The target was a bacterial protein containing a KaiB domain. Its binding site combined helices with loops, offering a nonpolar patch flanked by threonines and arginines.

Target sequence: MDETPRRTYVLRLYVTGTTARSVHAISNARRICDAHYTDDYELEVIDLYQHPEAAREHQIIAAPTLVKIMPGPIRRIIGDLSDEPRALEALGIVQRKSTNRTGKDD

The starting design was a helical minibinder of 83 residues: MSVEEQFEKYLKILEKLLKKVIGENIPKKERKKMKEGQKKFLENPKDKGVMKEFIKAVPEEYQDDFGAIAIQMWLLKEELEQQ

This is the structural model for those sequences.
């Protein structure tokens, strides 16, 4: 029977307004989540100018910062997420190897 | 470290960052706006309008760095007023 499960991945992206870096971080975060979590994630964008207390609760010392809250453990990555391999590593996403397992790289 | 000491720590970080940015050959008019904006922000760090005007005077590639520091100083100033 079809059941609608809760989202497995819960993330928050902390920004300081609408700078170019913040805009890039939002776009990159969504692209990464779409690619690796598909439709099974929730991404909330929090503007620290509107909610400065949020920086204390999650120990946010830089912006933009992406925090993966669920599933544990909590992971943080600072920056606009433009270096996708580094972002995936920081988020604990295991990258799949090339399909050419018997030969050399493509 | 006390809340006052933490605030002073971020103040020094903010001052160092401003000196670094100004040393990157910033036009005189922009340097004046940045210095004036920082002065006004330090006089009233919990005024969001003053904070916004200060951050807007900073070159875009540094705005998030200054913004994050300003938010930390806002949090500490809020805590000091509750003591």
């Amino acid at each position: 029977m079809d059941e609608t499960p809760r989202r497995t991945y819960v993330l928050r992206l902390y920004v300081t307004g609408t700078t170019a870096r913040s805009v890039h971080a939002i776009s990159n975060a969504r692209r990464i989540c779409d690619a690796h979590y598909t439709d099974d994630y929730e991404l909330e964008v929090i503007d620290l100018y509107q909610h400065p207390e949020a920086a204390r609760e999650h120990q946010i010392i830089a912006a933009p910062t992406l925090v993966k809250i669920m599933p544990g453990p909590i992971r943080r990555i600072i920056g606009d997420l433009s270096d996708e391999p580094r972002a995936l590593e920081a988020l604990g996403i295991v990258q799949r190897k090339s399909t050419n397992r018997t030969g050399k790289d493509d | 470290m006390s809340v006052e000491e933490q605030f002073e720590k971020y103040l020094k970080i903010l001052e160092k960052l401003l000196k670094k940015v100004i040393g990157e050959n910033i036009p005189k008019k922009e340097r004046k706006k940045m210095k004036e904006g920082q002065k006004k922000f330090l006089e009233n760090p919990k005024d969001k309008g003053v904070m916004k005007e200060f951050i807007k005077a900073v070159p875009e590639e540094y705005q998030d760095d200054f913004g994050a520091i300003a938010i930390q100083m806002w949090l500490l100033k809020e805590e000091l007023e509750q003591q």

All structures and binding effects described here were computed, and none was measured.

Most starting contacts came from binder helix 4. Its E60 hydrogen-bonded to the backbone of target A20, D64 to target T16 and T19, and Q72 to the backbone of target I60, while D65 formed a salt bridge with target R21. Binder A68, I71, W74 and L75 supplied nonpolar contacts, and M51 and I55 of helix 3 rested against target Y49. This design served as the current lead until a variant outranked it.

The first variant, A68T/I71S/Q72S, was predicted to be strongly deleterious. On helix 4, A68 had touched target A62, and I71 had nestled among target L48, Y49 and P52. The variant could not be placed reliably on the target. Small polar side chains probably left that patch uncovered, and serine may have been too short to keep the Q72 hydrogen bond.

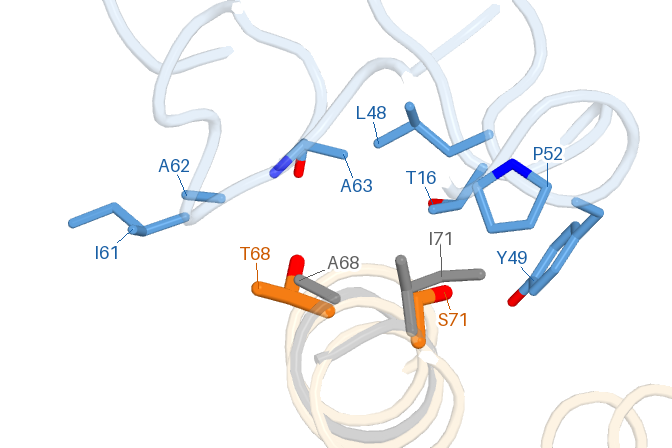
A68T/I71S is overlaid on the earlier pose near target L48, Y49, P52 and A62, with old side chains gray, new ones orange and target residues blue. Throughout, dashed lines are the polar contacts of just the one model drawn; the text counts only contacts that most of the models share.

M51F/I55Y, on helix 3, gave a large predicted loss. Both original side chains had leaned on target Y49, and no dependable complex emerged with their replacements. Aromatic rings can pack well with tyrosine, but this rigid pair may have needed more room than was available.

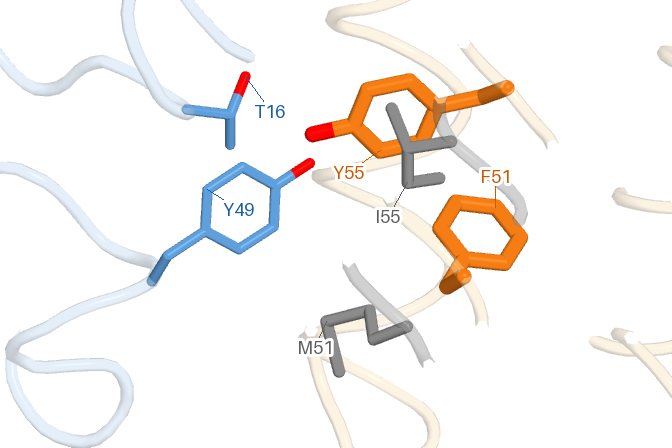
M51F/I55Y is overlaid on the earlier pose beside target T16 and Y49.

The I13E/E61K variant was less likely to bind, by the model. I13 on helix 1 had no stable target contact, and E61 on helix 4 only grazed target R21. With the variant's placement uncertain, the cause was unclear: lysine might have repelled the arginine, or glutamate might have disturbed the binder's own packing.

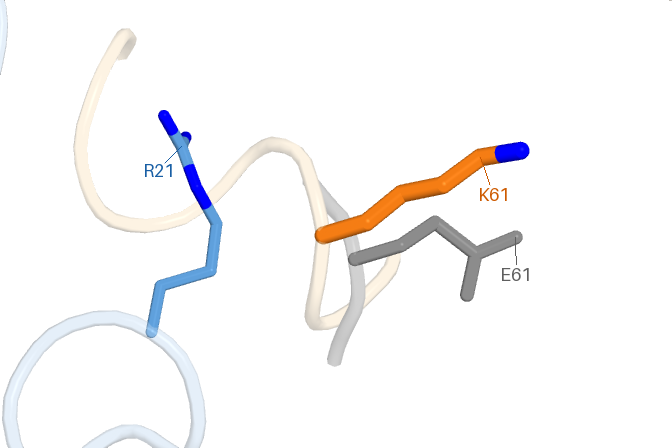
E61K is shown beside target R21.

Predicted affinity fell sharply with D64N/G67V/I71V on helix 4. The substitutions neutralized the aspartate bonded to target T16 and T19, added bulk where glycine lay close to target T16 and Y49, and shortened the isoleucine on the nonpolar patch. Any of these could explain why the model found no convincing arrangement.

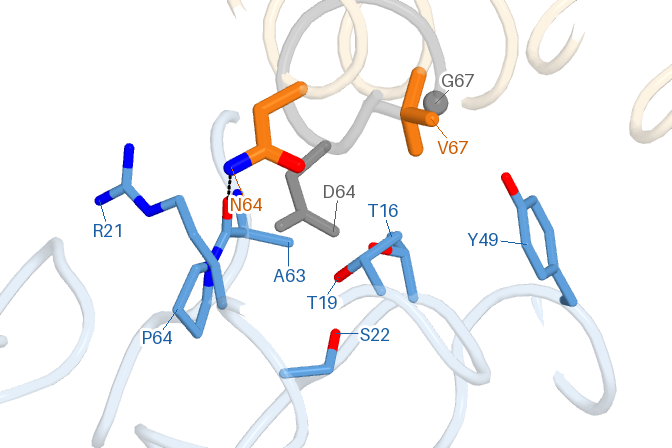
D64N/G67V is shown near target T16, T19, R21 and Y49.

Q6K/E36K was predicted to be neutral and was not kept. These positions, on helices 1 and 2, made no lasting target contact before or after, which suggested that extra positive charge mattered little there.

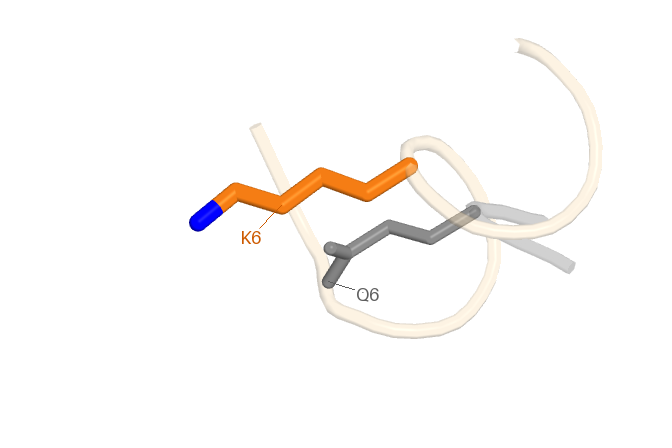
Q6K is shown with no target residue near enough to draw.

A68L/K77M also left predicted affinity about unchanged. On helix 4, leucine reached target I60 and I61 as well as A62, while position 77 stayed out of the interface. However, binder Q72 lost its hydrogen bond to the target I60 backbone, perhaps cancelling the benefit of wider packing. The starting design remained the current lead.

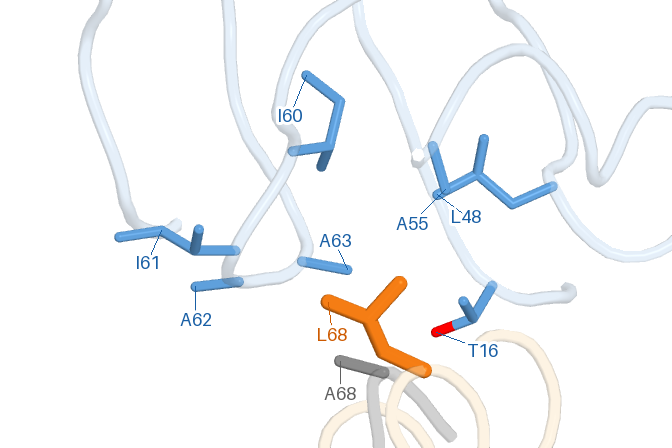
A68L is shown against target I60, I61 and A62.

D64H/G67H/I71L was far inferior by the score. Its binding geometry was unresolved, but histidines may have crowded the space by target T16 and T19, where aspartate had bonded and glycine had needed little room. Leucine kept position 71 nonpolar while changing its shape, an effect that could not be separated from the others.

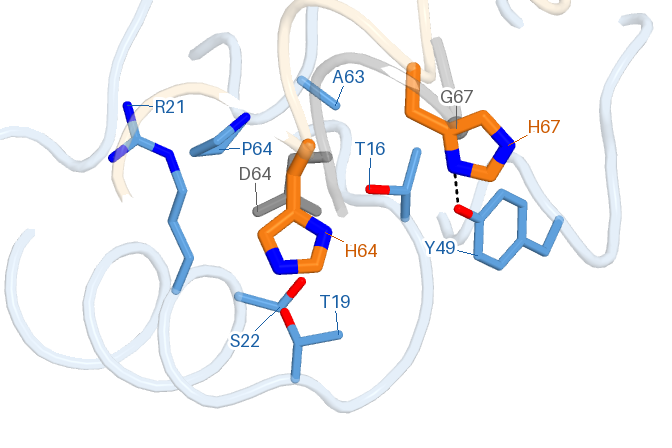
D64H/G67H is shown near target T16, T19, R21 and Y49.

A large predicted loss followed K48N/E61W/I71W. Binder K48 on helix 3 had only brushed target Y49 and Q50, and E61 was similarly peripheral, whereas I71 sat in the middle of the interface. An oversized tryptophan there was a plausible cause, although the model gave no trustworthy structure to check.

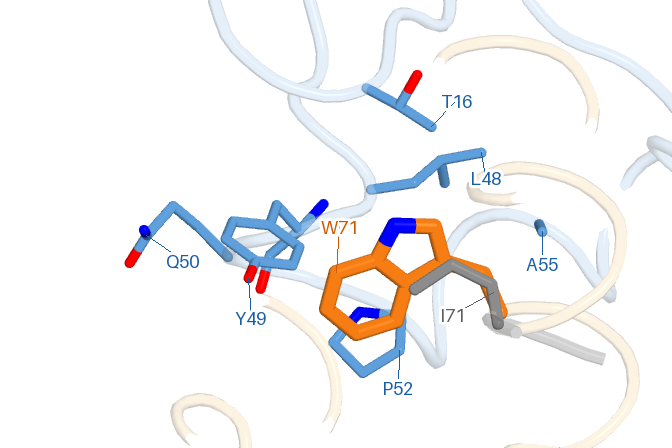
I71W is shown among target L48, Y49 and P52.

With E24K/K52L/K77Q, predicted affinity rose sharply, and the variant became the current lead. K52 on helix 3 had made no stable target contact, but leucine settled against target Y49, whose ring offers a broad surface to a nonpolar side chain. Binder positions 24 and 77 remained outside the interface. The new packing was the likeliest explanation, though the three substitutions were tested and carried forward together.

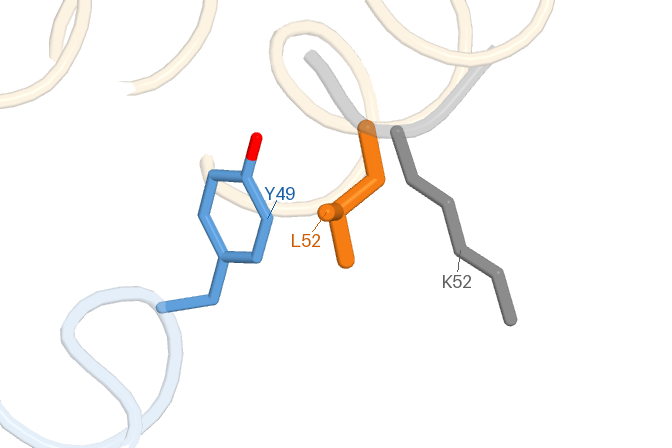
K52L is shown beside target Y49.

L52F/E61V/D64K was much less likely to bind, by the model. In the current lead, L52 touched target Y49, E61 had a backbone hydrogen bond with target R21, and D64 engaged the target threonines. The variant had no well-defined placement. Lysine cannot accept hydrogen bonds as aspartate does and may have repelled R21, while phenylalanine may have fitted poorly against Y49.

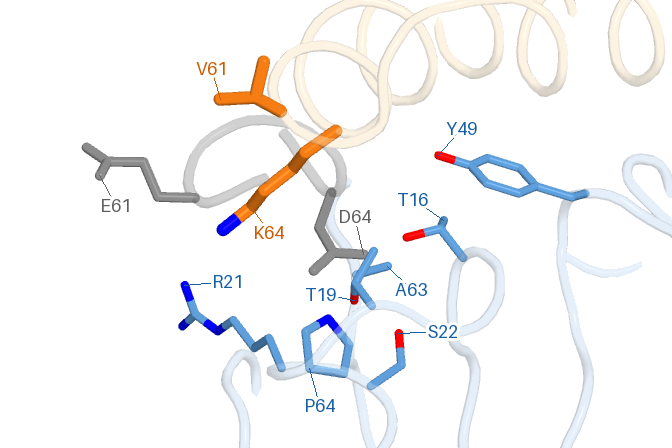
E61V/D64K is shown near target T16, T19 and R21.

A68I/W74L, on helix 4, was predicted to be beneficial and was carried forward. Isoleucine added target I61 to the A62 contact made by alanine, and leucine preserved the tryptophan's contact with target P52. Binder E60 also came against target T19, while E61 lost its backbone bond with target R21. Unlike the earlier A68L variant, this one widened the packing without sacrificing the Q72 hydrogen bond, which may explain the difference, although W74L could also have contributed.

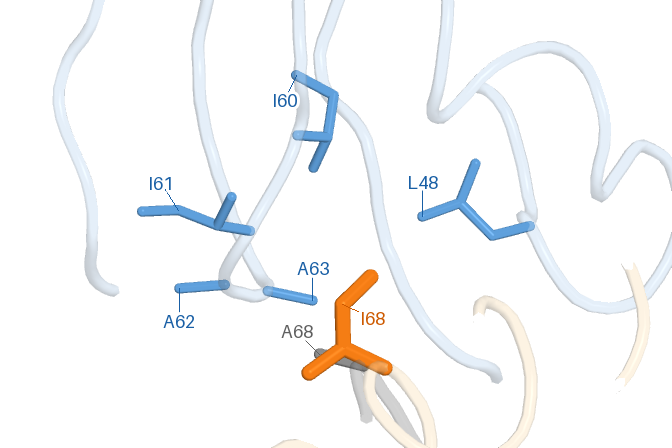
A68I is shown against target I60, I61 and A62.

P45A/G49K/Q72H brought a predicted gain and became the current lead. Histidine kept the hydrogen bond to the target I60 backbone and also rested on target A55, a dual role suited to a polar ring. Binder positions 45, in a loop, and 49, on helix 3, made no stable target contact, though replacing proline and glycine may have altered the backbone. Elsewhere, binder I68 reached target I60, L75 reached target E53, and E61 regained its bond with target R21, while L74 left target P52. The gain may therefore have reflected a small resettling of helix 4.

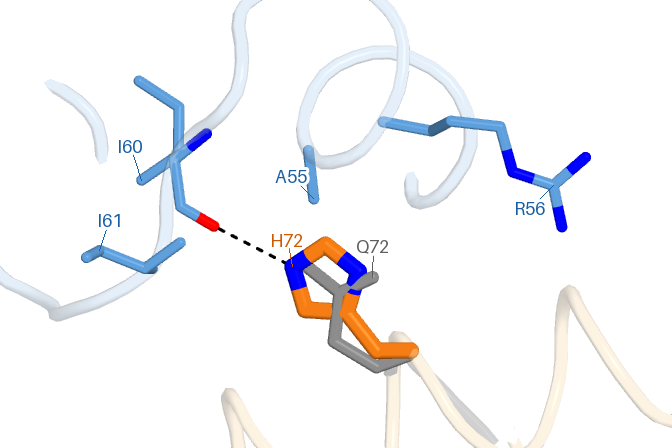
Q72H is shown near target A55, R56 and I60.

E60F/Y62I/D64N was predicted to be strongly deleterious. Binder E60 had contacted target T19 and A20, Y62 had skimmed target R21, and D64 now formed a salt bridge with that arginine alongside its threonine bonds. No reliable complex was obtained. Asparagine can hydrogen-bond but cannot form a salt bridge, so the loss of negative charge in this region was a reasonable suspect.

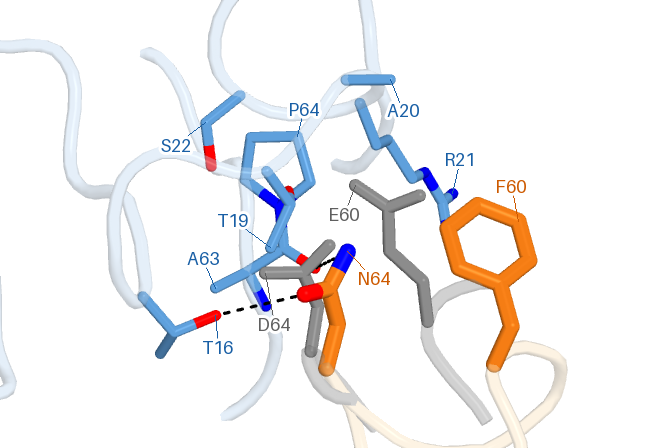
E60F/D64N is shown near target T16, T19, A20 and R21.

Predicted affinity fell steeply with I71E/L75M/L76I, and the binder's position became uncertain. Glutamate would have put a charge against target L48, Y49 and P52, where shedding its water was probably costly. Methionine may also have disturbed the fit of binder L75 against target P52, E53 and R56, whereas L76 had made only a glancing contact with R56.

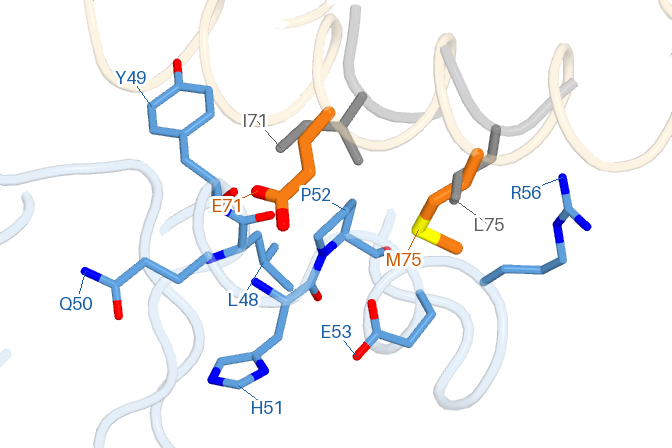
I71E/L75M is overlaid on the earlier pose near target L48, Y49, P52 and R56.

D64L/E79Y was far inferior to the current lead by the score. Both acids on helix 4 had formed salt bridges, D64 with target R21 and E79 with target R56, and leucine had no polar group to offer target T16 and T19. Losing these widely spaced anchors probably explained the lack of a settled binding mode.

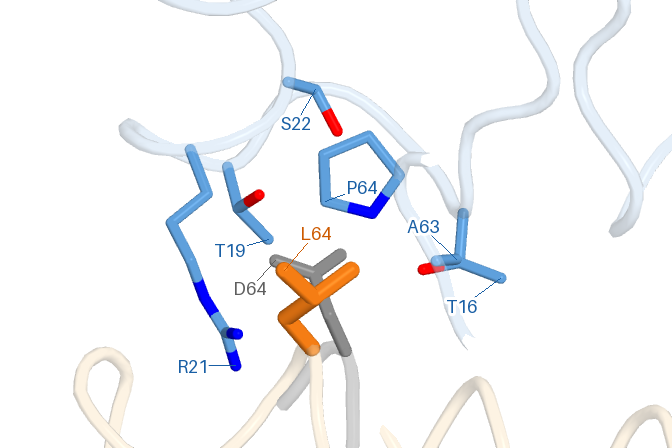
D64L is overlaid on the earlier pose near target T16, T19 and R21.

The I55V/H72F/L75F variant gave a large predicted loss. Binder I55 was by then only marginally in contact with target Y49, so the helix 4 substitutions seemed more likely to be responsible. Phenylalanine could not reproduce histidine's hydrogen bond to target I60 and may have been too bulky at position 75, but the modelled complex was too uncertain to tell.

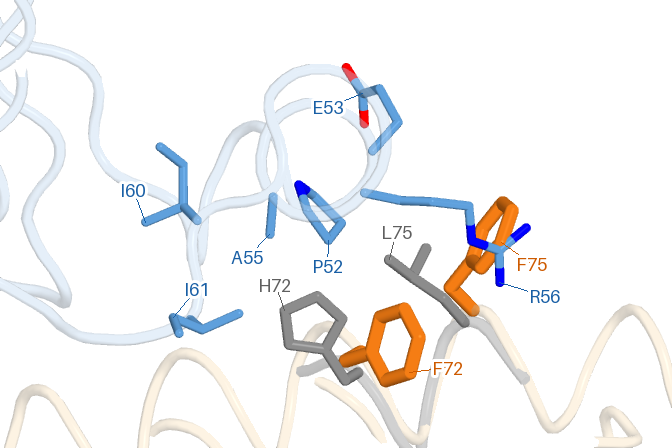
H72F/L75F is overlaid on the earlier pose near target P52, A55, R56 and I60.

By the model, K48Y/I71Y/H72I was much less likely to bind. Binder K48 had come to hydrogen-bond with the target Y49 backbone, as H72 did with that of target I60. The variant, which could not be positioned with confidence, replaced both partners and probably overfilled the space occupied by binder I71.

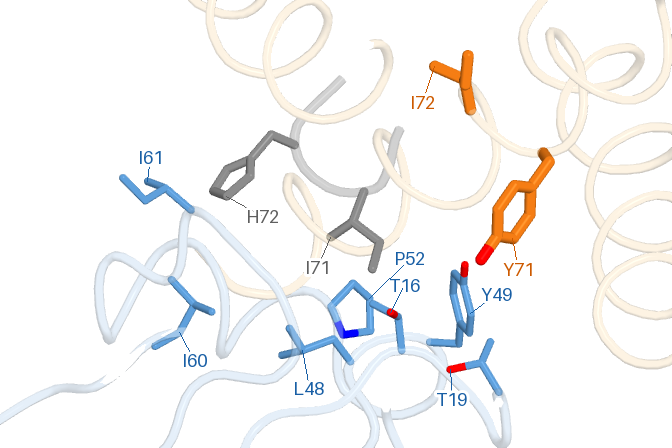
I71Y/H72I is overlaid on the earlier pose near target L48, Y49, P52 and I60.

L52D/I68Y/L75G was predicted to be highly deleterious. The original side chains had covered target Y49, the I60 to A62 loop and the P52 to R56 stretch, respectively, and no credible complex formed without them. Charge at the first site, excess bulk at the second and a helix-weakening glycine at the third could each have contributed.

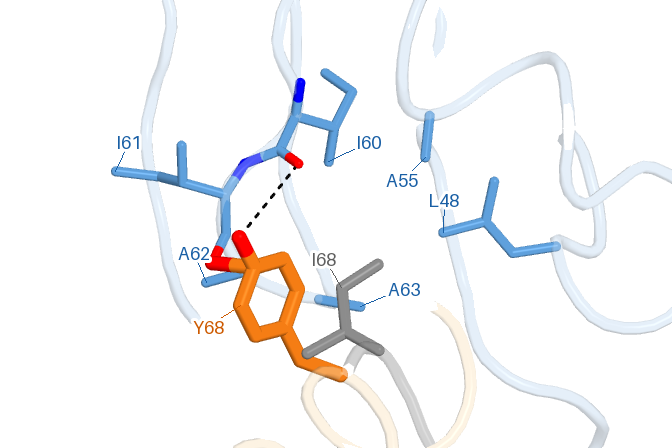
I68Y is shown near target I60, I61 and A62.

Y10N/I68M/E78K produced a large fall in predicted affinity. Methionine kept the isoleucine's contacts and extended to target L48 and A63. Binder D64 also gained contact with target A63 but lost its salt bridge with R21, and H72 left target A55. Broader packing may thus have displaced more useful interactions. Neither binder position 10, on helix 1, nor 78, on helix 4, held a target contact, but effects on the fold or charge could not be excluded.

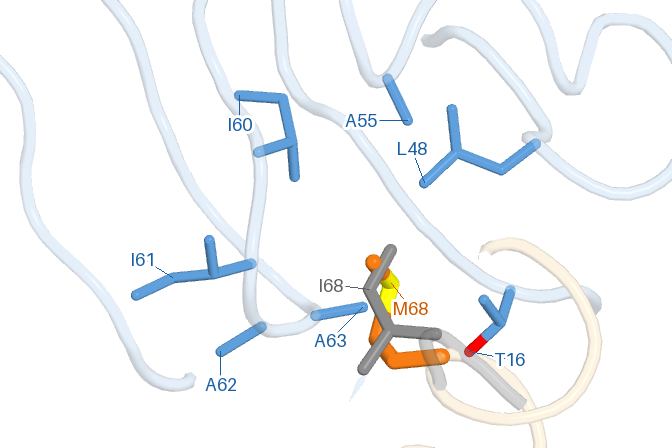
I68M is shown among target L48, I60, I61, A62 and A63.

The best design overall carried E24K/P45A/G49K/K52L/A68I/Q72H/W74L/K77Q. It was far superior to the start by the score, and its interface was modelled with confidence.

Final sequence: MSVEEQFEKYLKILEKLLKKVIGKNIPKKERKKMKEGQKKFLENAKDKKVMLEFIKAVPEEYQDDFGIIAIHMLLLQEELEQQ

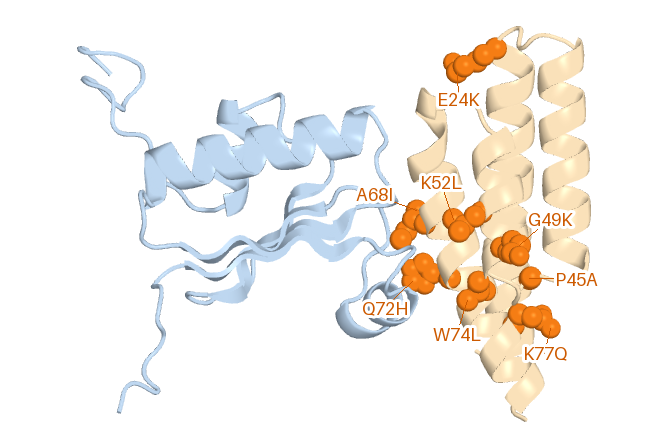
The final complex is shown with the target pale blue, the binder pale orange and side chains that differ from the start as orange spheres.

For this target, the predictions favored a binder helix with a nonpolar middle and acidic ends. At one end, binder E60, D64 and D65 served the target's T16 to R21 segment, and at the other, E79 paired with target R56. Between them, aliphatic I68, I71 and L75 covered the target surface around L48, Y49, P52 and I60 to A62, while H72 combined packing with a hydrogen bond to the target backbone. From helix 3, nonpolar M51 and L52 covered target Y49, and K48 bonded to its backbone.

The predictions disfavored every variant that replaced binder D64 or I71, even conservatively, as well as those that replaced L75, made position 72 nonpolar, or put aromatic rings at 51, 52, 55 or 68. Because substitutions always came in groups, these preferences remained inferences. Together they favored adding moderately sized nonpolar side chains only where the surrounding hydrogen bonds and salt bridges were largely preserved.